Student: The target is a DUF1211 domain-containing protein from Verrucomicrobiota: MSDQNDKPLVSKAGIGFDLVLASLFFLFMREVLAGHVPSEDPTAITVVSTMSSIAMTGIFWIATNMLRVTWVDYSRNRDRK

The starting minibinder is: SKLRKKIIKLQKINFKLLKKLIKKAIKLFKAFPTFKKLAEEVGVEDVEEELFITAFSMNFDIFIDIGKAAKVLMELQELLEEEAAAEEEDN

Modelled complex:
Amino acid sequence: MSDQNDKPLVSKAGIGFDLVLASLFFLFMREVLAGHVPSEDPTAITVVSTMSSIAMTGIFWIATNMLRVTWVDYSRNRDRK
Amino acid sequence: SKLRKKIIKLQKINFKLLKKLIKKAIKLFKAFPTFKKLAEEVGVEDVEEELFITAFSMNFDIFIDIGKAAKVLMELQELLEEEAAAEEEDN
Repeated sequence: MSDQNDKPLVSKAGIGFDLVLASLFFLFMREVLAGHVPSEDPTAITVVSTMSSIAMTGIFWIATNMLRVTWVDYSRNRDRK
Repeated sequence: SKLRKKIIKLQKINFKLLKKLIKKAIKLFKAFPTFKKLAEEVGVEDVEEELFITAFSMNFDIFIDIGKAAKVLMELQELLEEEAAAEEEDN
């Protein structure tokens, strides 16, 4: 059993998982936002929806990483006490 | 300890930044339906330029705040790893 519990806050598996989730969120949000762009120009729809989806994906990334960091800190502090 | 106090301070700052980001994301998302309704009433051409300007401005503002939150998050991660390393040495 090679489950060393040396869980650094940043790991290769965690980074990969974050990238997969972020990619899925980006694609989903872009499709949702594209339906709300009031334009008939495909280029305008793509630019506005993609730009907005990137911003929302960035917020998603921040939120997931903050939750992970908080969870790790909570677990470490619980064990100290 | 000094390190623990700094970590708690950064955690508070990071959550405050996240709340600000979420509020701005909701505002951005709500702007699209508003422009869509207006375009149905007065015509797409009359609102398209304002949509572009508003979307760009709101997204740029969000990108700046994302950068601030990412910087704080990276520093927090470094301090937590530093704290963990110090505790292992103490054993």

All structures and binding effects here are computed predictions rather than laboratory measurements.

Give me a call on the binder mutations N14M+F63H+E83W: keep, cut, or indifferent?

Tutor: Cut; predicted binding worsens sharply. Originally, N14 rests against target M66, F63 covers target I54 and A55, and E83 forms a salt bridge with target R80. The mutant has no reliable pose, so no one mutation can be blamed. The starting design remains our template, the best so far, on which each mutant is built.

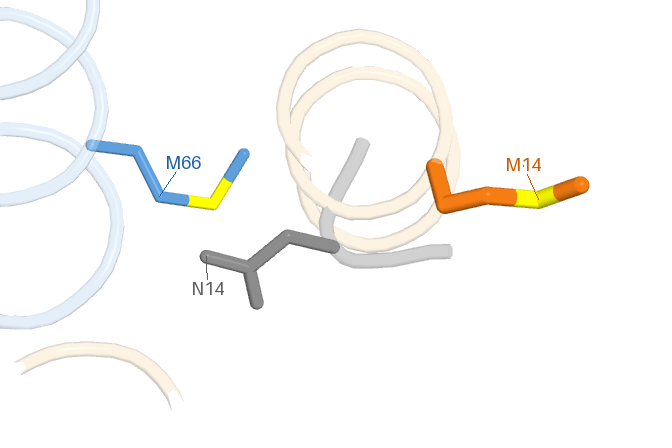
N14M near target M66, with the mutant overlaid on the template's pose; close-ups show old side chains in gray, new ones in orange and target residues in blue. These views use one predicted model apiece and draw its polar contacts as dashes; a bond that most other predictions lack is treated as absent in the text.

Student: How does L18F+I22L+L73N look for binding?

Tutor: Unremarkable, with predicted binding essentially unchanged. F18 lies against target A63 and M66, as the leucine did, and position 22 hardly reaches the target either way. N73 trades packing against target N65, M66 and V69 for a hydrogen bond to the M66 backbone, perhaps an even exchange. The template stays.

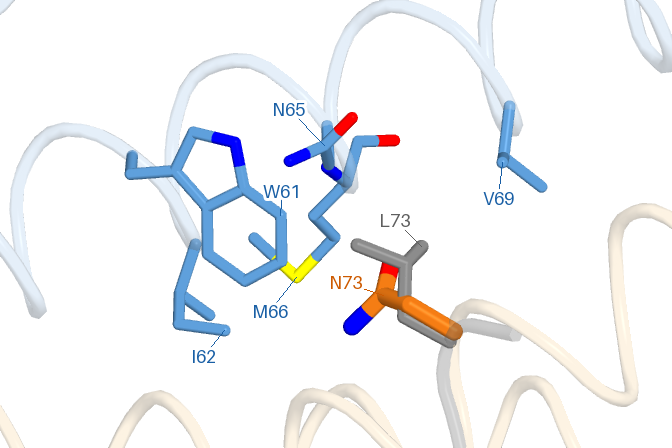
L73N with target W61, I62, N65, M66 and V69.

Student: Suppose R4F+F35Y were present. Would this become a poorer binder?

Tutor: No, it is predicted to be about as good as before, and we leave both out. In helix 1, R4 pairs with target D73 but also sits near the like charge of target R80. F4 leans on target N77 instead, so losing an attraction and a repulsion may balance out. Either ring at 35 only grazes target P38.

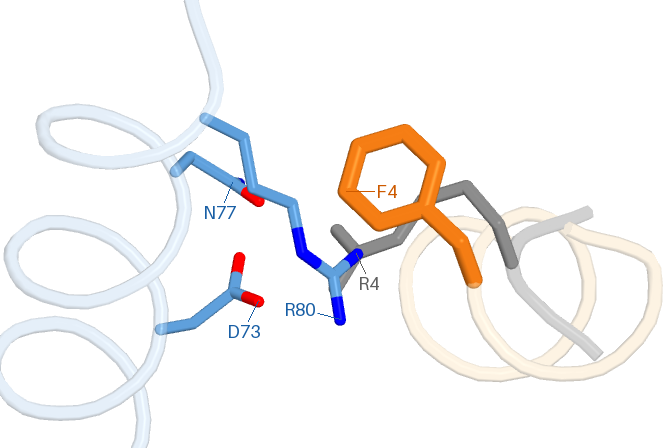
R4F with target D73, N77 and R80.

Student: Does Q11R+L18F+Q77F strengthen the binder's hold?

Tutor: No, predicted binding stays roughly where it was. R11 turns a hydrogen bond with target D73 into a salt bridge and also reaches target V69 and T70. F18 keeps the leucine's partners, while F77 extends from target V69 to N65 and R68. Binder L73, however, loses target V69. More contact need not mean a better design, and the template stands.

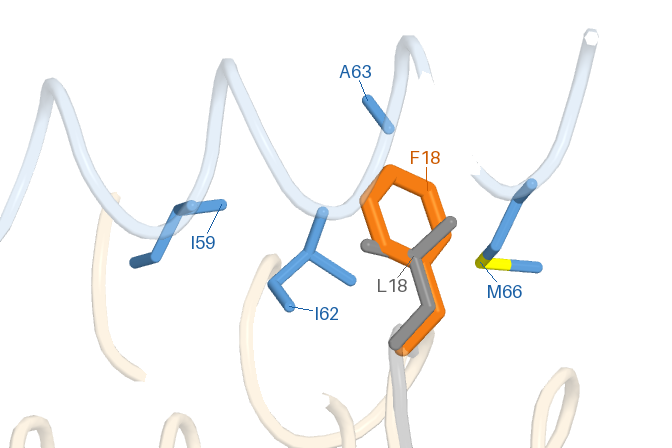
L18F with target I59, I62, A63 and M66.

Student: Would F15Y+L51Y+E87Q be a gain or a loss?

Tutor: Neither one, by prediction, so none is adopted. Y15 keeps target M66 but lets go of T70. The larger Y51 spreads from target P38 onto V37 and V48. Q87 replaces a salt bridge to target R80 with a hydrogen bond and packing, suggesting that this charge is dispensable.

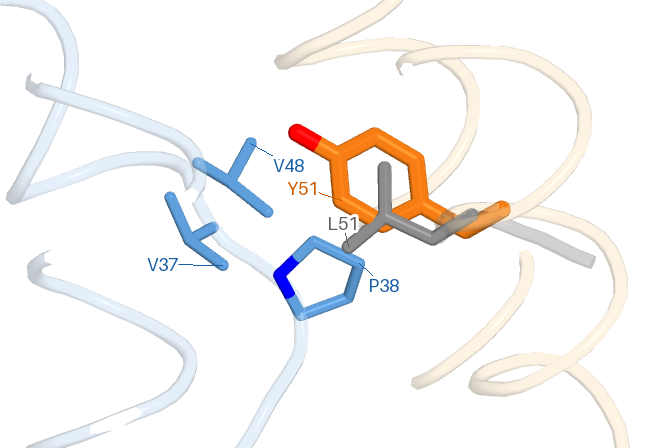
L51Y with target V37, P38 and V48.

Student: What is your call on Q11N+F56Y: keep, cut, or indifferent?

Tutor: Indifferent; predicted binding is flat, and the template holds. The shorter N11 loses the hydrogen bond to target D73 and merely brushes target T70, while Y56 sits on target M51 as the phenylalanine did. Since arginine was tolerated too, position 11 seems undemanding.

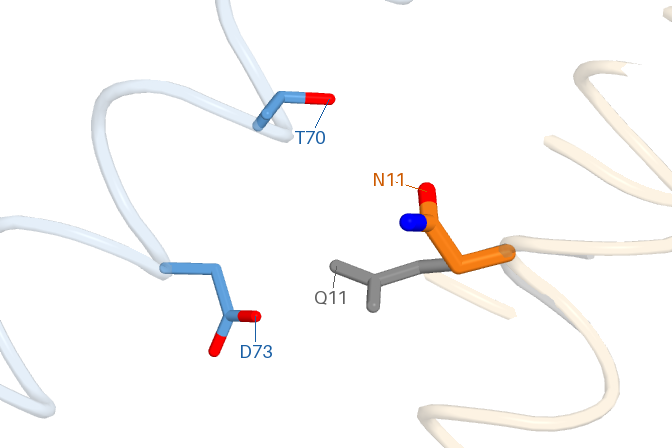
Q11N with target T70 and D73.

Student: How does D46A+A70Q+L80M look?

Tutor: Promising: predicted binding improves, and this becomes the template. In helix 2, M80 retains the leucine's contact with target D73 and backbone hydrogen bond to target R76, while adding target L9, V69 and V72. A flexible methionine plausibly fits that nonpolar patch well. Q70 settles against target I62, which alanine scarcely reached. Position 46 has no lasting contact before or after. The three share the credit.

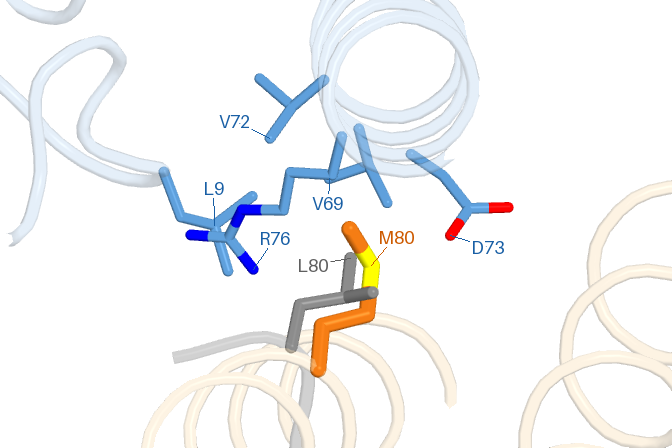
L80M with target L9, V69, V72, D73 and R76.

Student: Suppose P33E+A55S+Q70R were present. Would binding be poorer?

Tutor: No, it is expected to be much the same, so we stay put. E33 gives up the proline's contact with target H36, S55 skims target V48 much as alanine did, and R70 mostly withdraws from target I62. That hints that glutamine's packing at 70 is not essential.

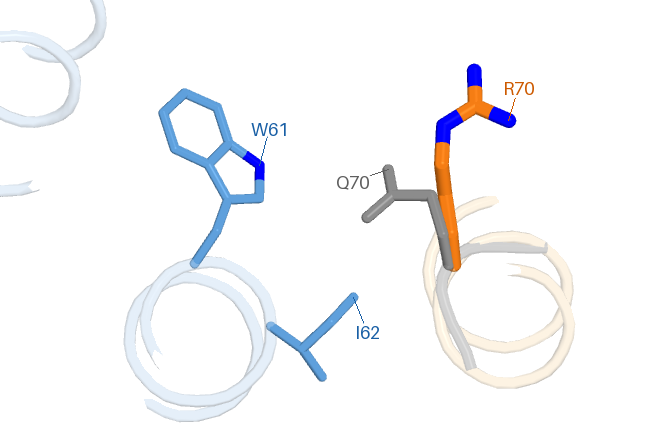
Q70R with target W61 and I62.

Student: Does K36R+A86L tighten the hold on the target?

Tutor: No, modelled binding hardly moves, and neither is kept. Like the lysine, R36 hydrogen-bonds to the backbone of target G35 and lies against target H36, so one long, positive side chain stands in for another. Position 86 stays clear of the target.

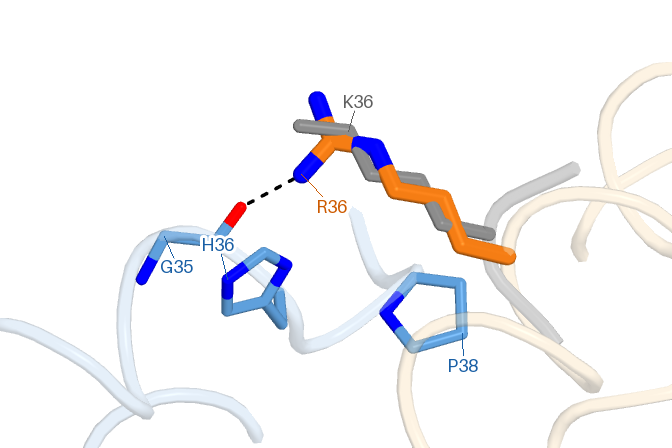
K36R with target G35, H36 and P38.

Student: Would V44P+M80A be a gain or a loss?

Tutor: A predicted loss, so both are dropped. A80 is too short to cover the methionine's patch, leaving only glancing contact with target L9, D73 and R76. P44 loses the valine's packing on target P38 and just brushes target E40; proline could also disturb helix 2. Either might be responsible.

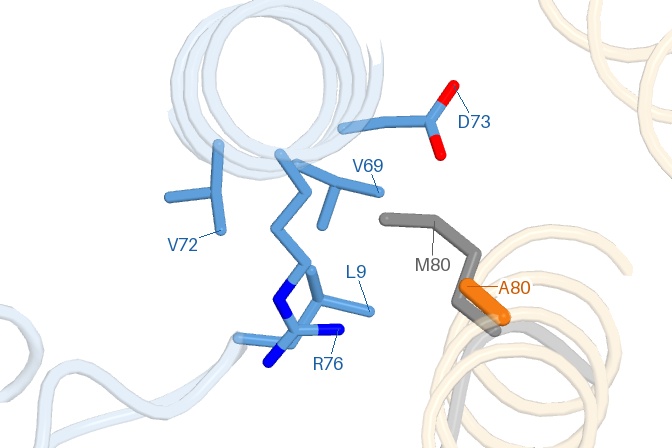
M80A with target L9, V69, V72, D73 and R76.

Student: Give me a call on F15I+F32T: keep, cut, or indifferent?

Tutor: Cut; predicted binding falls steeply, with no dependable pose. In the template, F15 rests on target M66, and F32 nestles among target L33, H36, V37, V48 and S52. A small, polar threonine probably cannot fill that space, although losing the ring at 15 may matter as well.

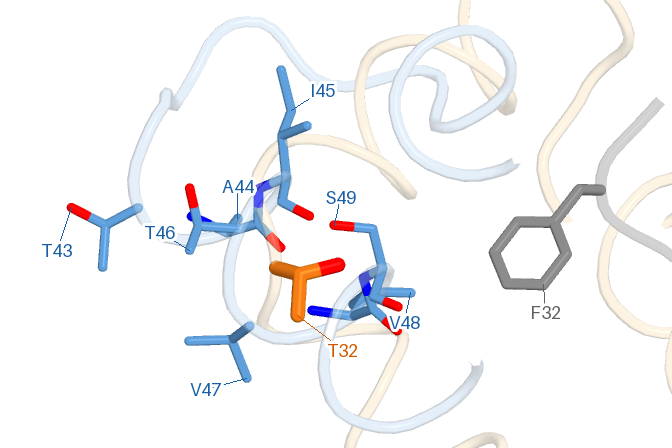
F32T, overlaid on the template's pose, with target residues T43 through S49.

Student: How does F35L+K36R look for binding?

Tutor: Promising: predicted binding improves, and both enter the template. L35 grazes target P38 just as the phenylalanine did, while R36 shifts from target G35 and H36 onto P38. Binder L51 and A55 gain packing on target V48, though binder F32 loses some of its own. K36R made no difference alongside A86L, so F35L or the pairing is the likelier cause, perhaps by letting the binder settle differently against this target loop.

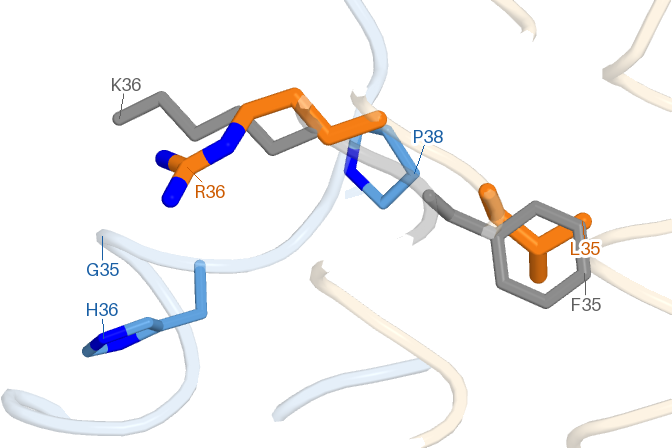
F35L+K36R with target G35, H36 and P38.

Student: Suppose E48I+M80F were present. Would the binder be poorer?

Tutor: Yes, far poorer in the predictions, and no trustworthy pose emerges. Isoleucine cannot make the side-chain hydrogen bond that E48 offers target S39. A rigid ring at 80 might also fit badly where methionine bends between target L9, V69 and V72. The two effects cannot be separated, and both mutations are discarded.

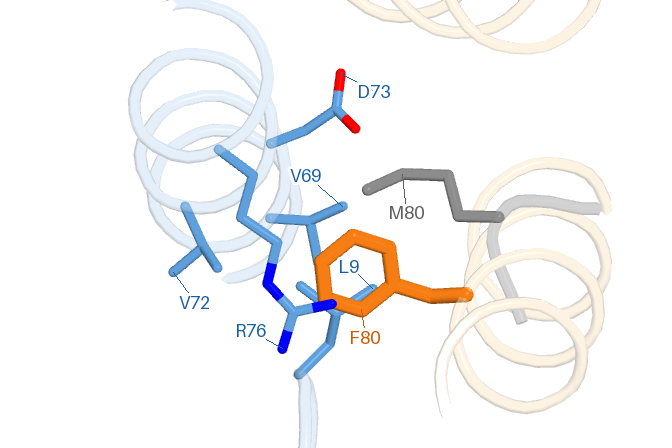
M80F with target L9, V69, V72, D73 and R76.

Student: Does E48I+L51F+F63V strengthen binding?

Tutor: No, predicted binding gets much weaker, and we keep the template. I48 leaves target S39 for T43 and V47, and F51 moves off target V37 and P38 toward M51. V63 loses the ring's whole footing on target M51, I54 and A55, and binder N59 and I66 shed packing too. Helix 2 seems to sit less snugly. E48I and replacing F63 have each appeared in an earlier large drop, so both are suspects.

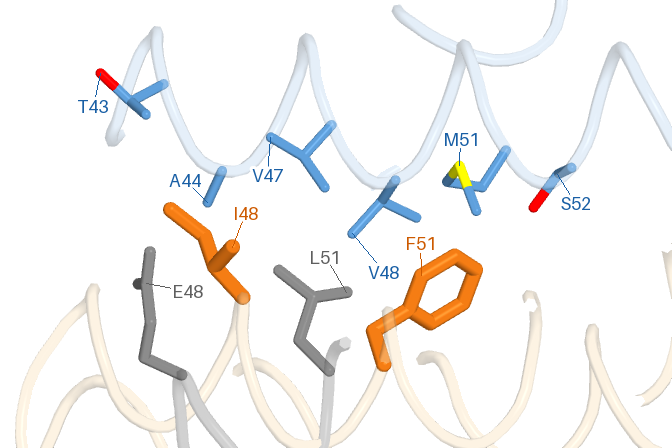
E48I+L51F, with the old binder overlaid on the new pose, near target T43, A44, V47, V48, M51 and S52.

Student: Would K19A+I64K be a gain or a loss?

Tutor: Neither one; computed binding is level, and the template is unchanged. Neither position engages the target before or after. Binder E48 does lose its hydrogen bond to target S39 here, so that bond alone probably does not explain the drops seen with E48I.

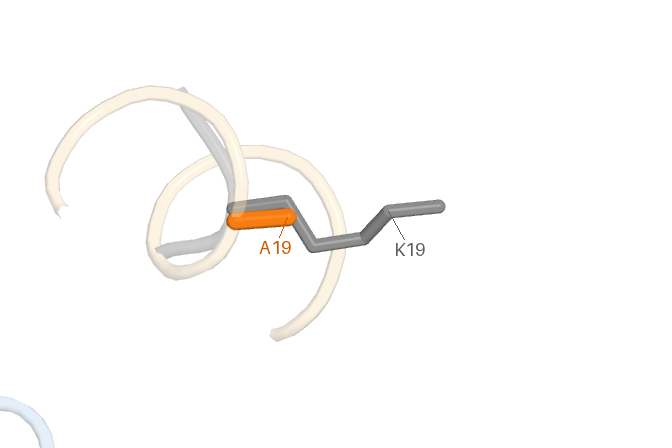
K19A, with no target residue close enough to be drawn.

Student: Keep, cut, or indifferent on F29V+I62G+E83D?

Tutor: Cut; predicted binding worsens greatly. F29 packed against target L33 and H36, whereas V29 only skims target M56. G62 removes the side chain covering target A55 and I59, and glycine tends to destabilize helices. D83 moves clear of the like-charged target D73, and binder N59 loses its hydrogen bond to target S52. Lost nonpolar bulk is the likeliest explanation.

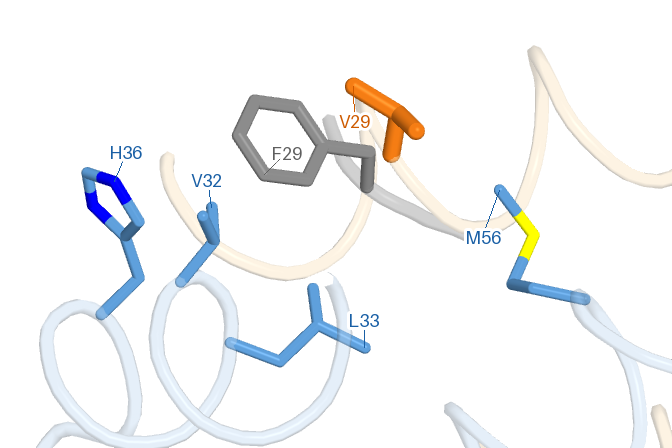
F29V with target V32, L33, H36 and M56.

Student: How does L21A+L73R+E87A look?

Tutor: Poor; predicted binding deteriorates badly, so the template stays. A21 still meets target I59, but with less surface to offer. R73 keeps target N65 and loses V69, while A87 gives up the salt bridge to target R80. Asparagine was tolerated at 73, so any trouble there may come from arginine's size or charge rather than polarity itself.

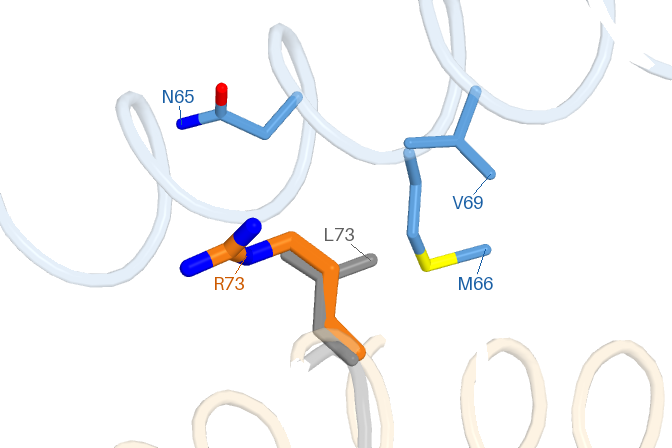
L73R with target N65, M66 and V69.

Student: Suppose K2P+I7V+E87A were present. Would this be a poorer binder?

Tutor: No, a better one by prediction, and it becomes the template. Position 2 stays off the target, V7 newly brushes target D73, and A87 loses the glutamate's contact with target R80. These contacts don't explain the gain. They do suggest the salt bridge is expendable, which points to L21A or L73R in the previous mutant.

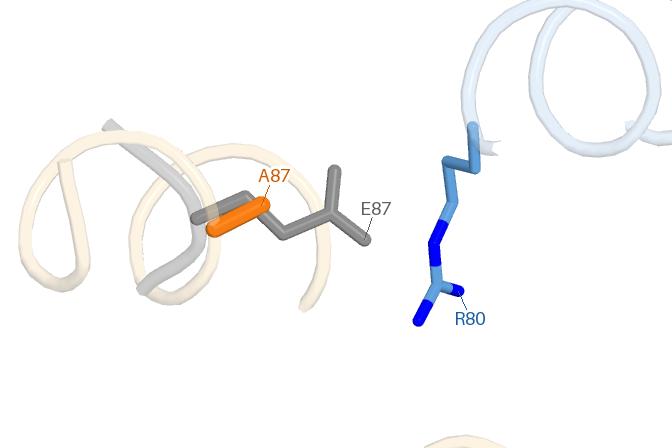
E87A with target R80.

Student: Does L21P+F32A+F56M strengthen the hold?

Tutor: No, predicted binding gets far weaker, and all are rejected. A32 keeps target H36 but loses L33 and V48, again implicating the ring at 32. P21 still touches target I59, yet a proline within helix 1 may kink it, and binder L28 loses target M56. M56 in the binder retains the phenylalanine's partners, target V47 and M51, making it the least obvious suspect.

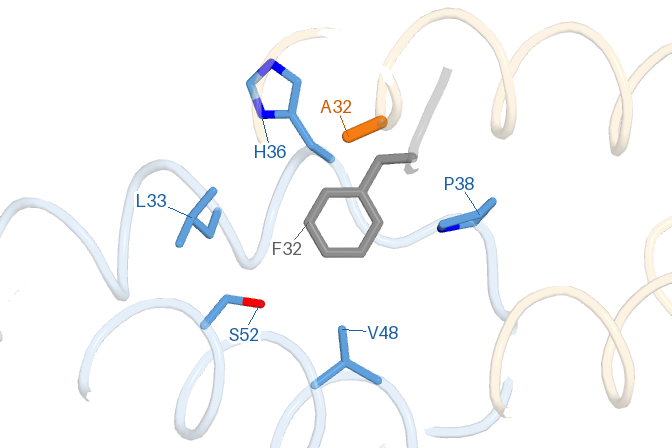
F32A with target L33, H36, P38, V48 and S52.

Student: Which design is best overall, and what does this target want?

Tutor: The best carries K2P+I7V+F35L+K36R+D46A+A70Q+L80M+E87A. It has a confidently modelled interface and is predicted to bind far better than the start: SPLRKKVIKLQKINFKLLKKLIKKAIKLFKAFPTLRKLAEEVGVEAVEEELFITAFSMNFDIFIDIGKAQKVLMELQELMEEEAAAAEEDN

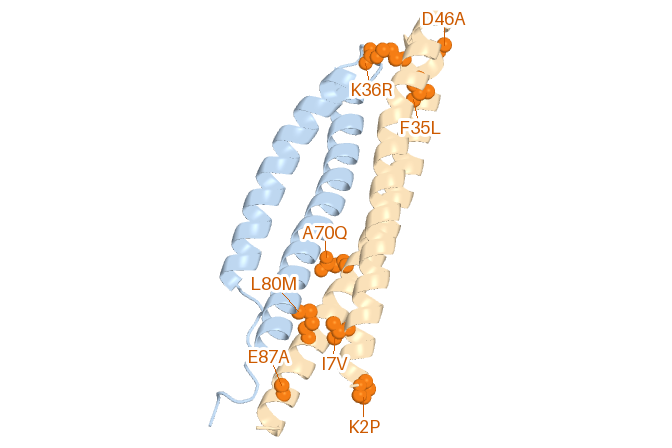
The final complex, with the target in pale blue, the binder in pale orange and side chains that differ from the start as orange spheres.

Tutor: The predictions favor a long nonpolar face spanning both binder helices. On helix 1, that means rings at 29 and 32 against target L33, with F32 also reaching target H36 and V48, leucine at 21 on target I59, and a ring at 15 on target M66. On helix 2, F52, F56, I62, F63 and I66 cover the target helix from A44 to I59, with N59 hydrogen-bonding to target S52. Methionine is favored at 80, against target V69 and V72, and glutamate is the safer choice at 48. Near the target's P38 loop, the favored pair is L35 with R36.

Binder positions 4, 11 and 87 appear forgiving, and extra salt bridges show no clear predicted benefit. The predictions argue against shrinking the large nonpolar side chains at 21, 29, 32, 62, 63 and 80, placing proline or glycine within the helices, and using isoleucine at 48, arginine at 73 or phenylalanine at 80. Because these mutations came in groups, each individual preference remains an inference.